Researcher: The target is uL14m, a protein of the large mitochondrial ribosomal subunit in Saccharomycetales yeasts.

Target sequence: MIYLKTLLNVVDNSGAQVAECIKVLRHGPRSCAHVGDQITVVVKQAKPISAELTGQALTNRVKRRDICRAIVVRTKAPFRRPDGTVVRFDDNACVLVNKNGDPLGTRVSSVVAKELKQKEFNKIVSLAPKIF

Starting minibinder, 64 residues: PNLYYEFSEEQLRYIKRFLRESLEEDGDHDVSEAELDRLVERLAQIFREDPDYVTVDEIKRVLQ

Folding the sequences together gives this model.
Amino acid sequence: MIYLKTLLNVVDNSGAQVAECIKVLRHGPRSCAHVGDQITVVVKQAKPISAELTGQALTNRVKRRDICRAIVVRTKAPFRRPDGTVVRFDDNACVLVNKNGDPLGTRVSSVVAKELKQKEFNKIVSLAPKIF
Amino acid sequence: PNLYYEFSEEQLRYIKRFLRESLEEDGDHDVSEAELDRLVERLAQIFREDPDYVTVDEIKRVLQ
Repeated sequence: MIYLKTLLNVVDNSGAQVAECIKVLRHGPRSCAHVGDQITVVVKQAKPISAELTGQALTNRVKRRDICRAIVVRTKAPFRRPDGTVVRFDDNACVLVNKNGDPLGTRVSSVVAKELKQKEFNKIVSLAPKIF
Repeated sequence: PNLYYEFSEEQLRYIKRFLRESLEEDGDHDVSEAELDRLVERLAQIFREDPDYVTVDEIKRVLQ
């Protein structure tokens, strides 16, 4: 489960590395988030800005202390699938998105839960190397 | 339907601490408690508008 102060690994190439949940969207302040839910995060760690970054690459880079929207793509907390299997991942992970659900980055570097396909996050699913 | 309805007291305390720490990192040590409260109110107001992306620099503009 994802709630206030939960840390998530960012698995896109937006520049963010670690994000912290500050709000769960659609559920109110006391709710928690699961795979496929939207959250608001603060970027806690981001890749350093290289002097070589210019133009659109620099302006598109996500920076530390920025506040943005994310989709939960993995959780450590177990959840049950309709076939009766219980699934859990080794970490909590997210992908940064805009309000339309479009990824801020151009690539997703690791596995995302297949529940994202069911929730119509097809752009994220298409960028991921595997779904599980 | 006000600021506190959309955020719990714990969330508001987190936001205030986040903004205070950010001001300290930027070297903005002369920000009054009233000015900090204005920053908290601005960030909470922005969340009501369902933002895509917010920066600390954008929030700080309320003090200009």

What is the site like?

Modeller: It is mostly strands and loops, with the target's hydrophobic Ile22, Val42 and Ile67 among basic residues such as Lys23, Arg65 and Arg69. All structures and outcomes here are computed, and none comes from a binding measurement.

Researcher: The first substitution is E6Q. The binder's loop residue Glu6 grazes target Lys23 and Pro29. Does the variant outperform the starting design?

Modeller: No, it is predicted to do far worse, with no reliable placement on the target. Removing a negative charge near a lysine may be the cost. The starting design remains the incumbent, our best so far.

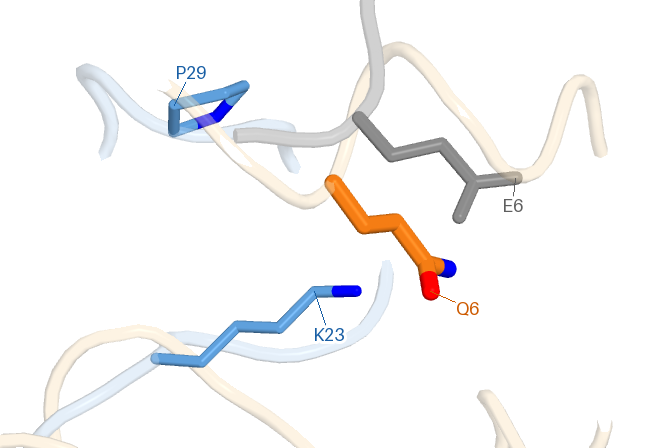
E6Q overlaid on the earlier pose near target Lys23 and Pro29, with the old side chain gray, the new one orange and target residues blue. Throughout, dashed lines are the polar contacts of just the one model drawn; a bond that most other predictions lack is treated as absent in the text.

Researcher: Take E6R+Q11L+F47L. Besides Glu6, this replaces Gln11 in helix 1, which meets target Leu4 and Pro29 and hydrogen-bonds to Ile22's backbone, and Phe47 in helix 2, which lies against target Ile22, Thr40 and Ile67. How does engagement change?

Modeller: It weakens greatly in the prediction, and the pose becomes uncertain. Charge reversal, loss of an amide and a smaller hydrophobic side chain could each contribute.

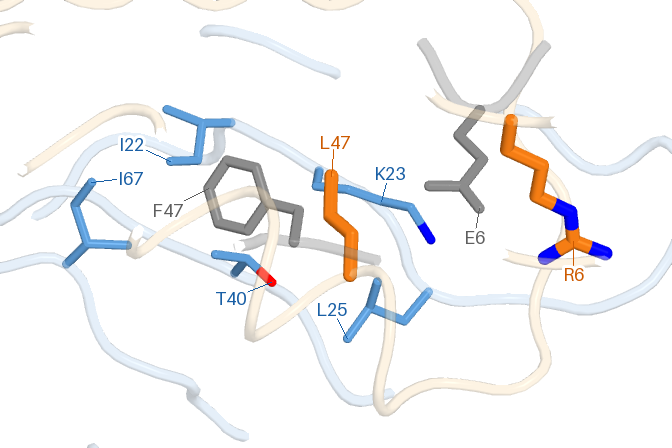
F47L and E6R with target Ile22, Lys23, Thr40 and Ile67.

Researcher: The binder's Tyr14, in helix 1, rests on target Lys5, Glu20 and Ile22 and hydrogen-bonds to Glu20. Tell me what Y14H does to affinity.

Modeller: It lowers predicted affinity sharply, leaving no dependable pose. Histidine can also donate a hydrogen bond, but its shorter reach may not suit this design as it stands.

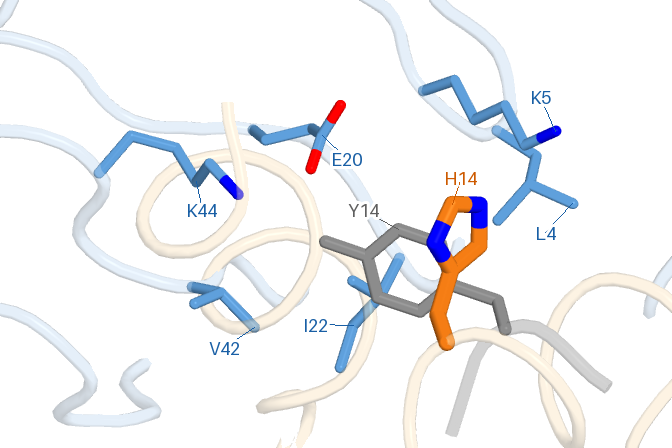
Y14H overlaid on the earlier pose near target Lys5, Glu20 and Ile22.

Researcher: Ser22 in the binder's first helix touches target Arg65 and hydrogen-bonds to it through its own backbone. Imagine changing only S22T. How would affinity compare?

Modeller: It is expected to be far lower, and the binder's position is unresolved. Threonine's branched side chain is less comfortable in helices and might disturb that backbone contact.

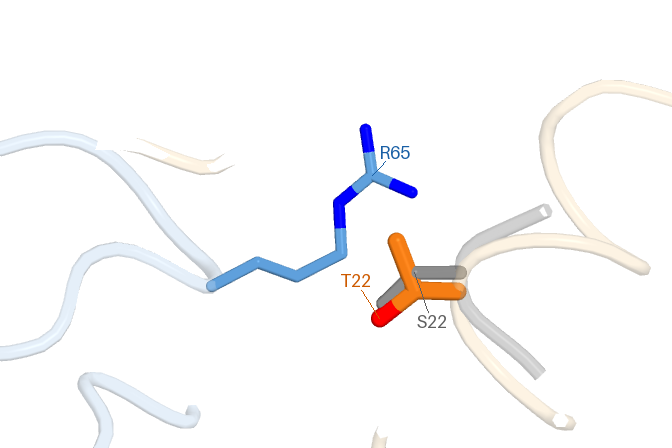
S22T beside target Arg65.

Researcher: Q11N shortens the binder side chain that reaches target Leu4, Pro29 and the Ile22 backbone. Does it beat the incumbent?

Modeller: No, it falls far behind in the prediction, without a settled pose. The amide survives, but with one methylene fewer it probably cannot span the gap.

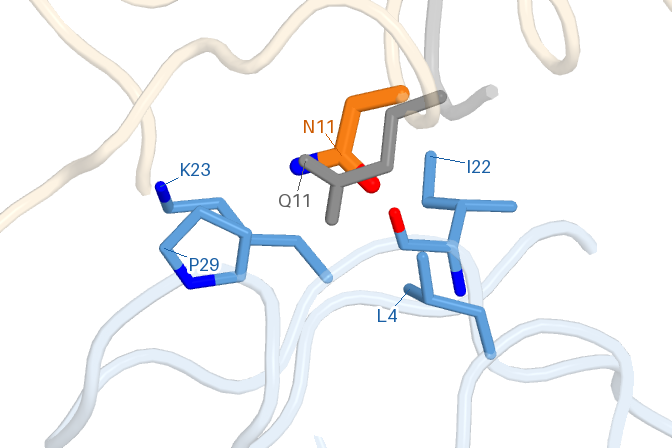
Q11N among target Leu4, Ile22, Lys23 and Pro29.

Researcher: In the binder, loop residue Tyr5 has no consistent partner, Glu6 grazes target Lys23 and Pro29, and Glu10 in helix 1 leans on target Leu4. How would Y5I+E6R+E10L change engagement?

Modeller: Modelled engagement is much weaker, with no trustworthy arrangement. Removing two acids and adding arginine plausibly suits this basic surface poorly, though no substitution is isolated.

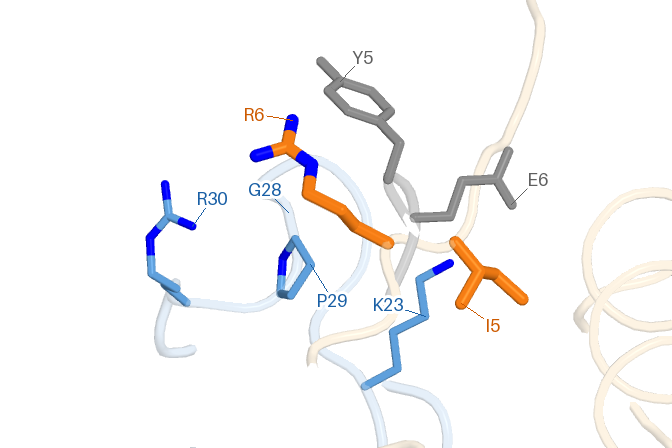
Y5I and E6R overlaid on the earlier pose near target Lys23, Pro29 and Arg30.

Researcher: The binder's loop residue Phe7 lies against target Lys23. What does F7Q do to affinity?

Modeller: Predicted affinity drops steeply, and no clear pose emerges. An aromatic ring can cover lysine's hydrocarbon stem, which glutamine probably does less well.

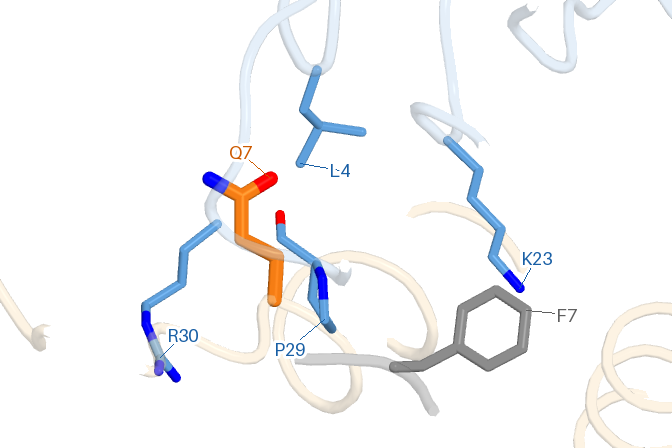
F7Q overlaid on the earlier pose near target Leu4, Lys23 and Pro29.

Researcher: Suppose the binder carries F7M+S8L+V54A, all in loops. Phe7 covers target Lys23, Ser8 brushes target Pro29, and Val54 pairs backbone to backbone with target Ile67. How would it compare?

Modeller: Its computed affinity is far lower, with no convincing pose. Alanine keeps the backbone groups but favors an extended shape less than valine. That could matter, as could the other changes.

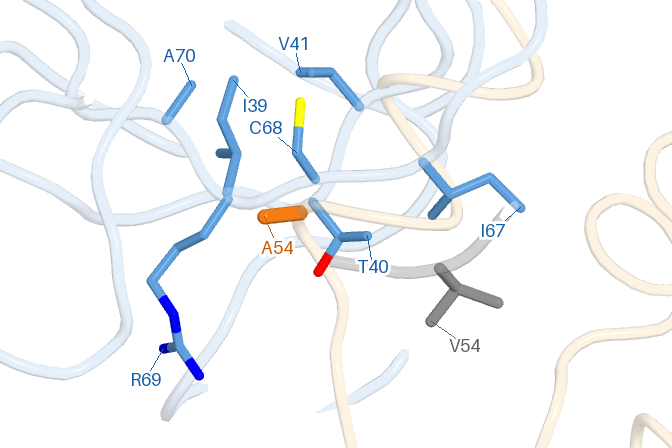
V54A overlaid on the earlier pose near target Thr40, Ile67 and Cys68.

Researcher: Y5I+D52Y+V54I changes the binder's unengaged Tyr5, its backbone-paired Val54, and loop residue Asp52, which touches target Asn98 and Lys99 and hydrogen-bonds to the latter's backbone. Does this outperform the incumbent?

Modeller: No, it is predicted to underperform badly and cannot be placed reliably. Added bulk might crowd the loop, but the individual effects are unknown.

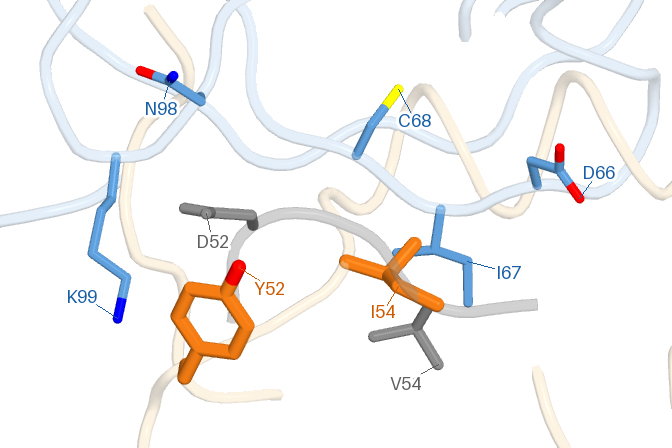
D52Y and V54I overlaid on the earlier pose near target Ile67, Asn98 and Lys99.

Researcher: E6K+E10L+Y53F replaces the binder's acids near target Lys23 and Leu4, plus loop residue Tyr53, which meets target Asp66, Cys68 and Leu104 and hydrogen-bonds to Asp66. What happens to engagement?

Modeller: The prediction weakens it greatly and gives no firm pose. Phenylalanine lacks the hydroxyl, and the binder becomes more positive; either could hurt.

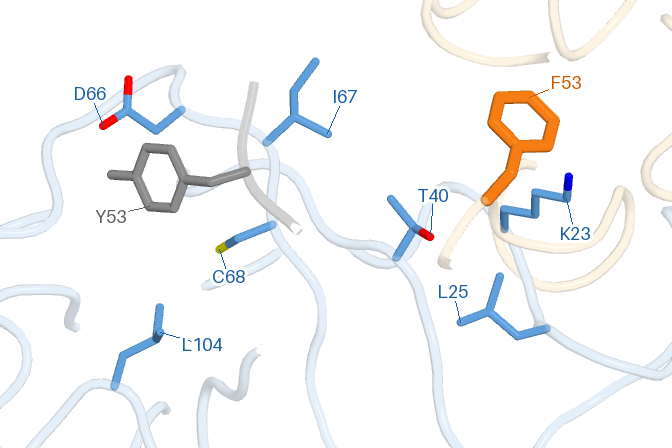
Y53F overlaid on the earlier pose near target Asp66, Cys68 and Leu104.

Researcher: Consider Y14H+D50G+I59L. The binder's Tyr14 bonds to target Glu20. Loop residue Asp50 forms a salt bridge with target Arg69 and a backbone hydrogen bond to target Lys99, while Ile59 in helix 3 skims target Ile67. Tell me the effect on affinity.

Modeller: It raises predicted affinity, and this becomes the incumbent. His14 keeps the Glu20 bond and rests on target Leu4, Lys5 and Ile22. Gly50 only grazes its former partners, and Leu59 still skims Ile67.

Elsewhere, the binder's Glu6 gains a salt bridge to target Lys23. Its Gln11 now touches Lys23 and bonds to the backbone of target Val24 instead of Ile22, and its Asp52 leaves target Lys99. Y14H alone fared poorly, so one or both companions matter. Perhaps glycine's flexibility lets the binder reseat itself.

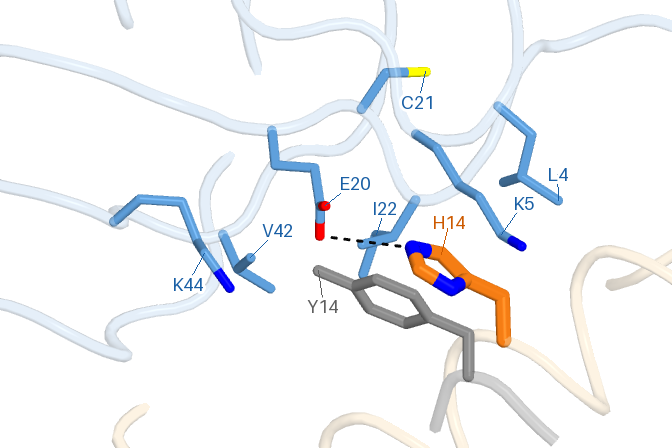
Y14H among target Leu4, Lys5, Glu20 and Ile22.

Researcher: The binder's Glu6 now holds target Lys23 by a salt bridge and a backbone hydrogen bond. Imagine E6Q in this setting. How would affinity compare?

Modeller: It is predicted to be lower, so Glu6 stays. Gln6 keeps no consistent target contact. Both tests of this substitution suggest that the negative charge helps.

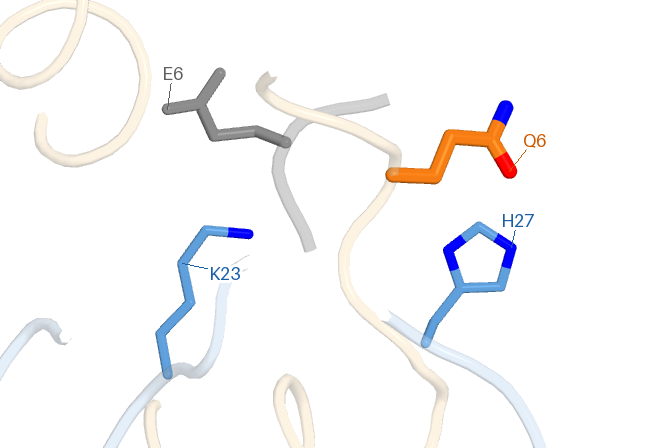
E6Q near target Lys23 and His27.

Researcher: In the binder, Ser22 contacts target Arg65, Glu25 in the same helix forms salt bridges with target Arg64 and Arg65, and Asp52 now rests on target Leu104. Does S22D+E25F+D52L do better?

Modeller: No, it does far worse in the prediction, and the pose is uncertain. Phenylalanine cannot form those salt bridges, a plausible but unisolated cause.

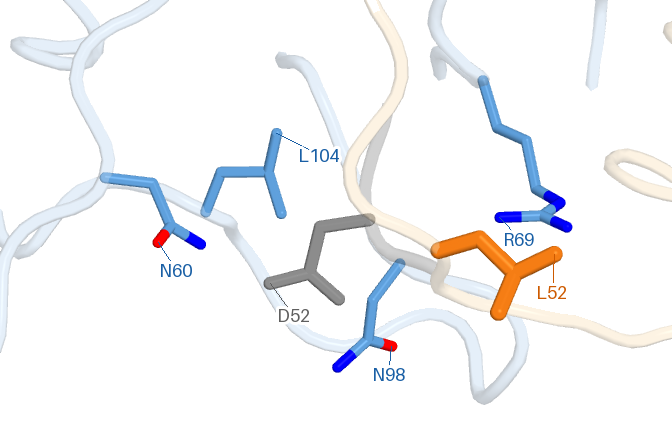
D52L overlaid on the earlier pose near target Arg69, Asn98 and Leu104.

Researcher: The binder's Gln11 bonds to target Val24, and Val54 pairs with target Ile67. Its Phe47 now spans target Thr40, Ile67, Cys68 and Arg69, with a backbone bond to Arg69. How would Q11N+F47M+V54D change engagement?

Modeller: Predicted engagement falls sharply, with no credible pose. Q11N was already damaging in the starting design. Losing a ring and placing a charge beside target Ile67 may add to that.

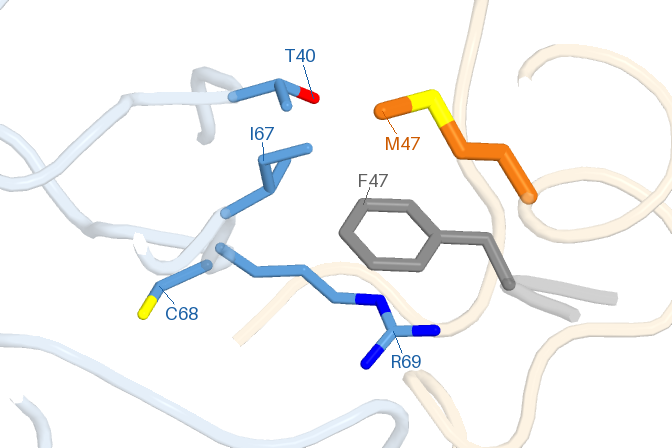
F47M overlaid on the earlier pose near target Thr40, Ile67, Cys68 and Arg69.

Researcher: The binder's Glu10 touches target Leu4, Leu43 in helix 2 touches target Ile67, and Asp52 touches target Leu104. What does E10R+L43M+D52S do to affinity?

Modeller: It lowers computed affinity greatly. All those contacts persist, and Ser52 adds target Asn98, so contacts don't explain the result. The shift toward positive charge might.

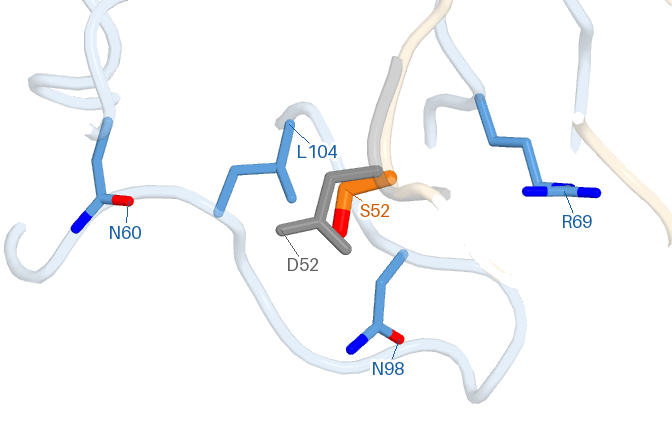
D52S near target Arg69, Asn98 and Leu104.

Researcher: The binder's loop residue Pro51 hydrogen-bonds through its backbone to target Arg69. Imagine only P51A. How would that compare?

Modeller: Predicted affinity is higher, and the variant becomes the incumbent. Ala51 makes the same bond, so the gain has no obvious contact behind it. Removing proline's ring may let the loop settle more comfortably.

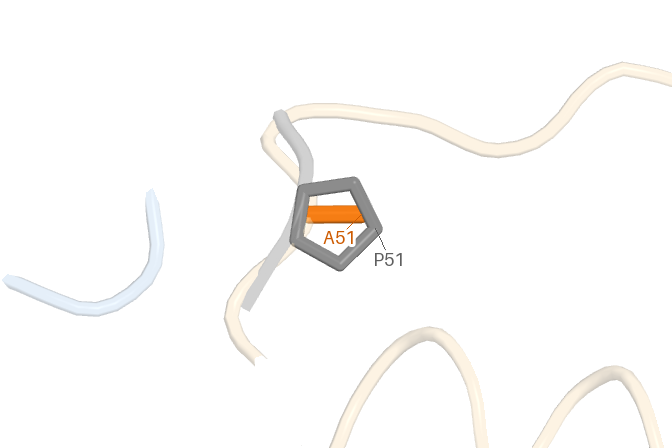
P51A, with no target residue close enough to be drawn.

Researcher: Along the binder's first helix, Glu10 meets target Leu4, Phe18 covers target Val42, Arg65 and Ile67, and Glu25 pairs with target Arg64 and Arg65. Does E10M+F18M+E25Q outperform the incumbent?

Modeller: No, it is predicted to be far weaker. Met10 only brushes Leu4, Met18 keeps Val42 and Ile67 but loses Arg65, and Gln25 has a hydrogen bond to Arg64 in place of the salt bridges. The binder's Ser22 also stops resting on Arg65. Together these suggest a looser hold on that arginine.

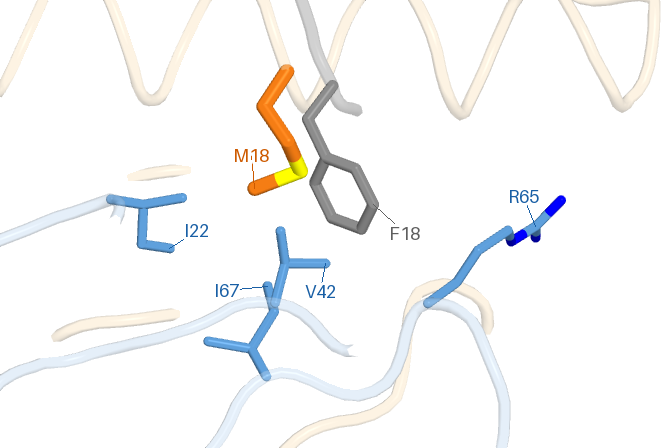
F18M among target Ile22, Val42, Arg65 and Ile67.

Researcher: F7R+E10Q+F18Y alters the binder's contacts with target Lys23, Leu4 and the patch of Val42, Arg65 and Ile67, respectively. How does engagement change?

Modeller: Modelled engagement weakens greatly. Arg7 moves to target Arg30 and Ser31 and bonds to Pro29's backbone, while Gln10 only grazes Leu4. Tyr18 keeps Val42 and Ile67 and bonds to Arg65's backbone. The binder's Tyr4 and Ile15 gain contacts with target Gly28 and Lys23, but its Glu6 and Gln11 both release Lys23. The new contacts apparently cannot compensate.

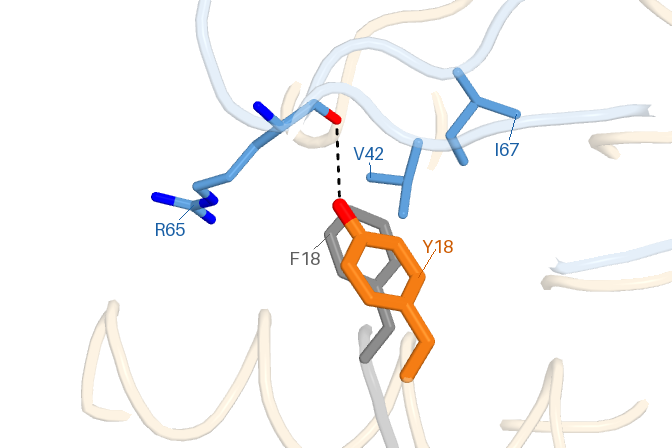
F18Y beside target Val42, Arg65 and Ile67.

Researcher: Which design is best overall?

Modeller: The one carrying Y14H+D50G+P51A+I59L. It is predicted to bind far better than the start, with a confidently modelled interface.

Final sequence: PNLYYEFSEEQLRHIKRFLRESLEEDGDHDVSEAELDRLVERLAQIFREGADYVTVDELKRVLQ

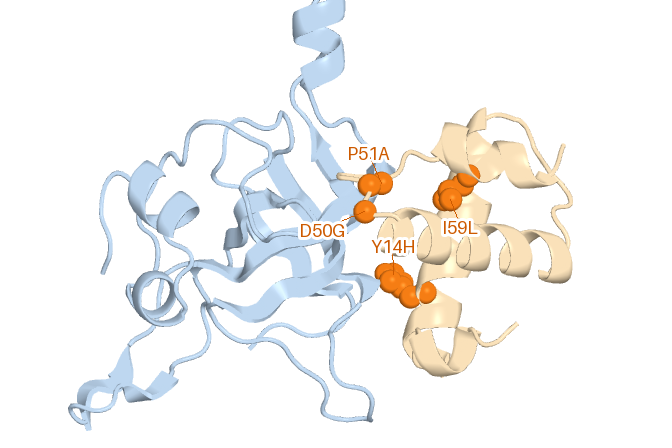
The final complex, with the target pale blue, the binder pale orange and side chains that differ from the start as orange spheres.

Researcher: What does this target want from a binder?

Modeller: The predictions favor an acid at binder position 6 and an aromatic ring at 7 around target Lys23, glutamine's reach at 11, and serine over threonine at 22. Histidine at 14 serves target Glu20, but is favored only alongside Gly50 and Leu59. Alanine beats proline at 51 in that setting.

The best model also has Phe18, Leu43 and Phe47 covering the hydrophobic patch around target Ile67, Val54 pairing with its backbone, and Glu25 and Asp26 meeting the target's arginines. Support for these is less direct, since they were changed only in combinations or, for Asp26, never. The predictions argue against adding positive charge, shrinking the central aromatic residues, or accepting new contacts at the expense of those with target Lys23 and Arg65.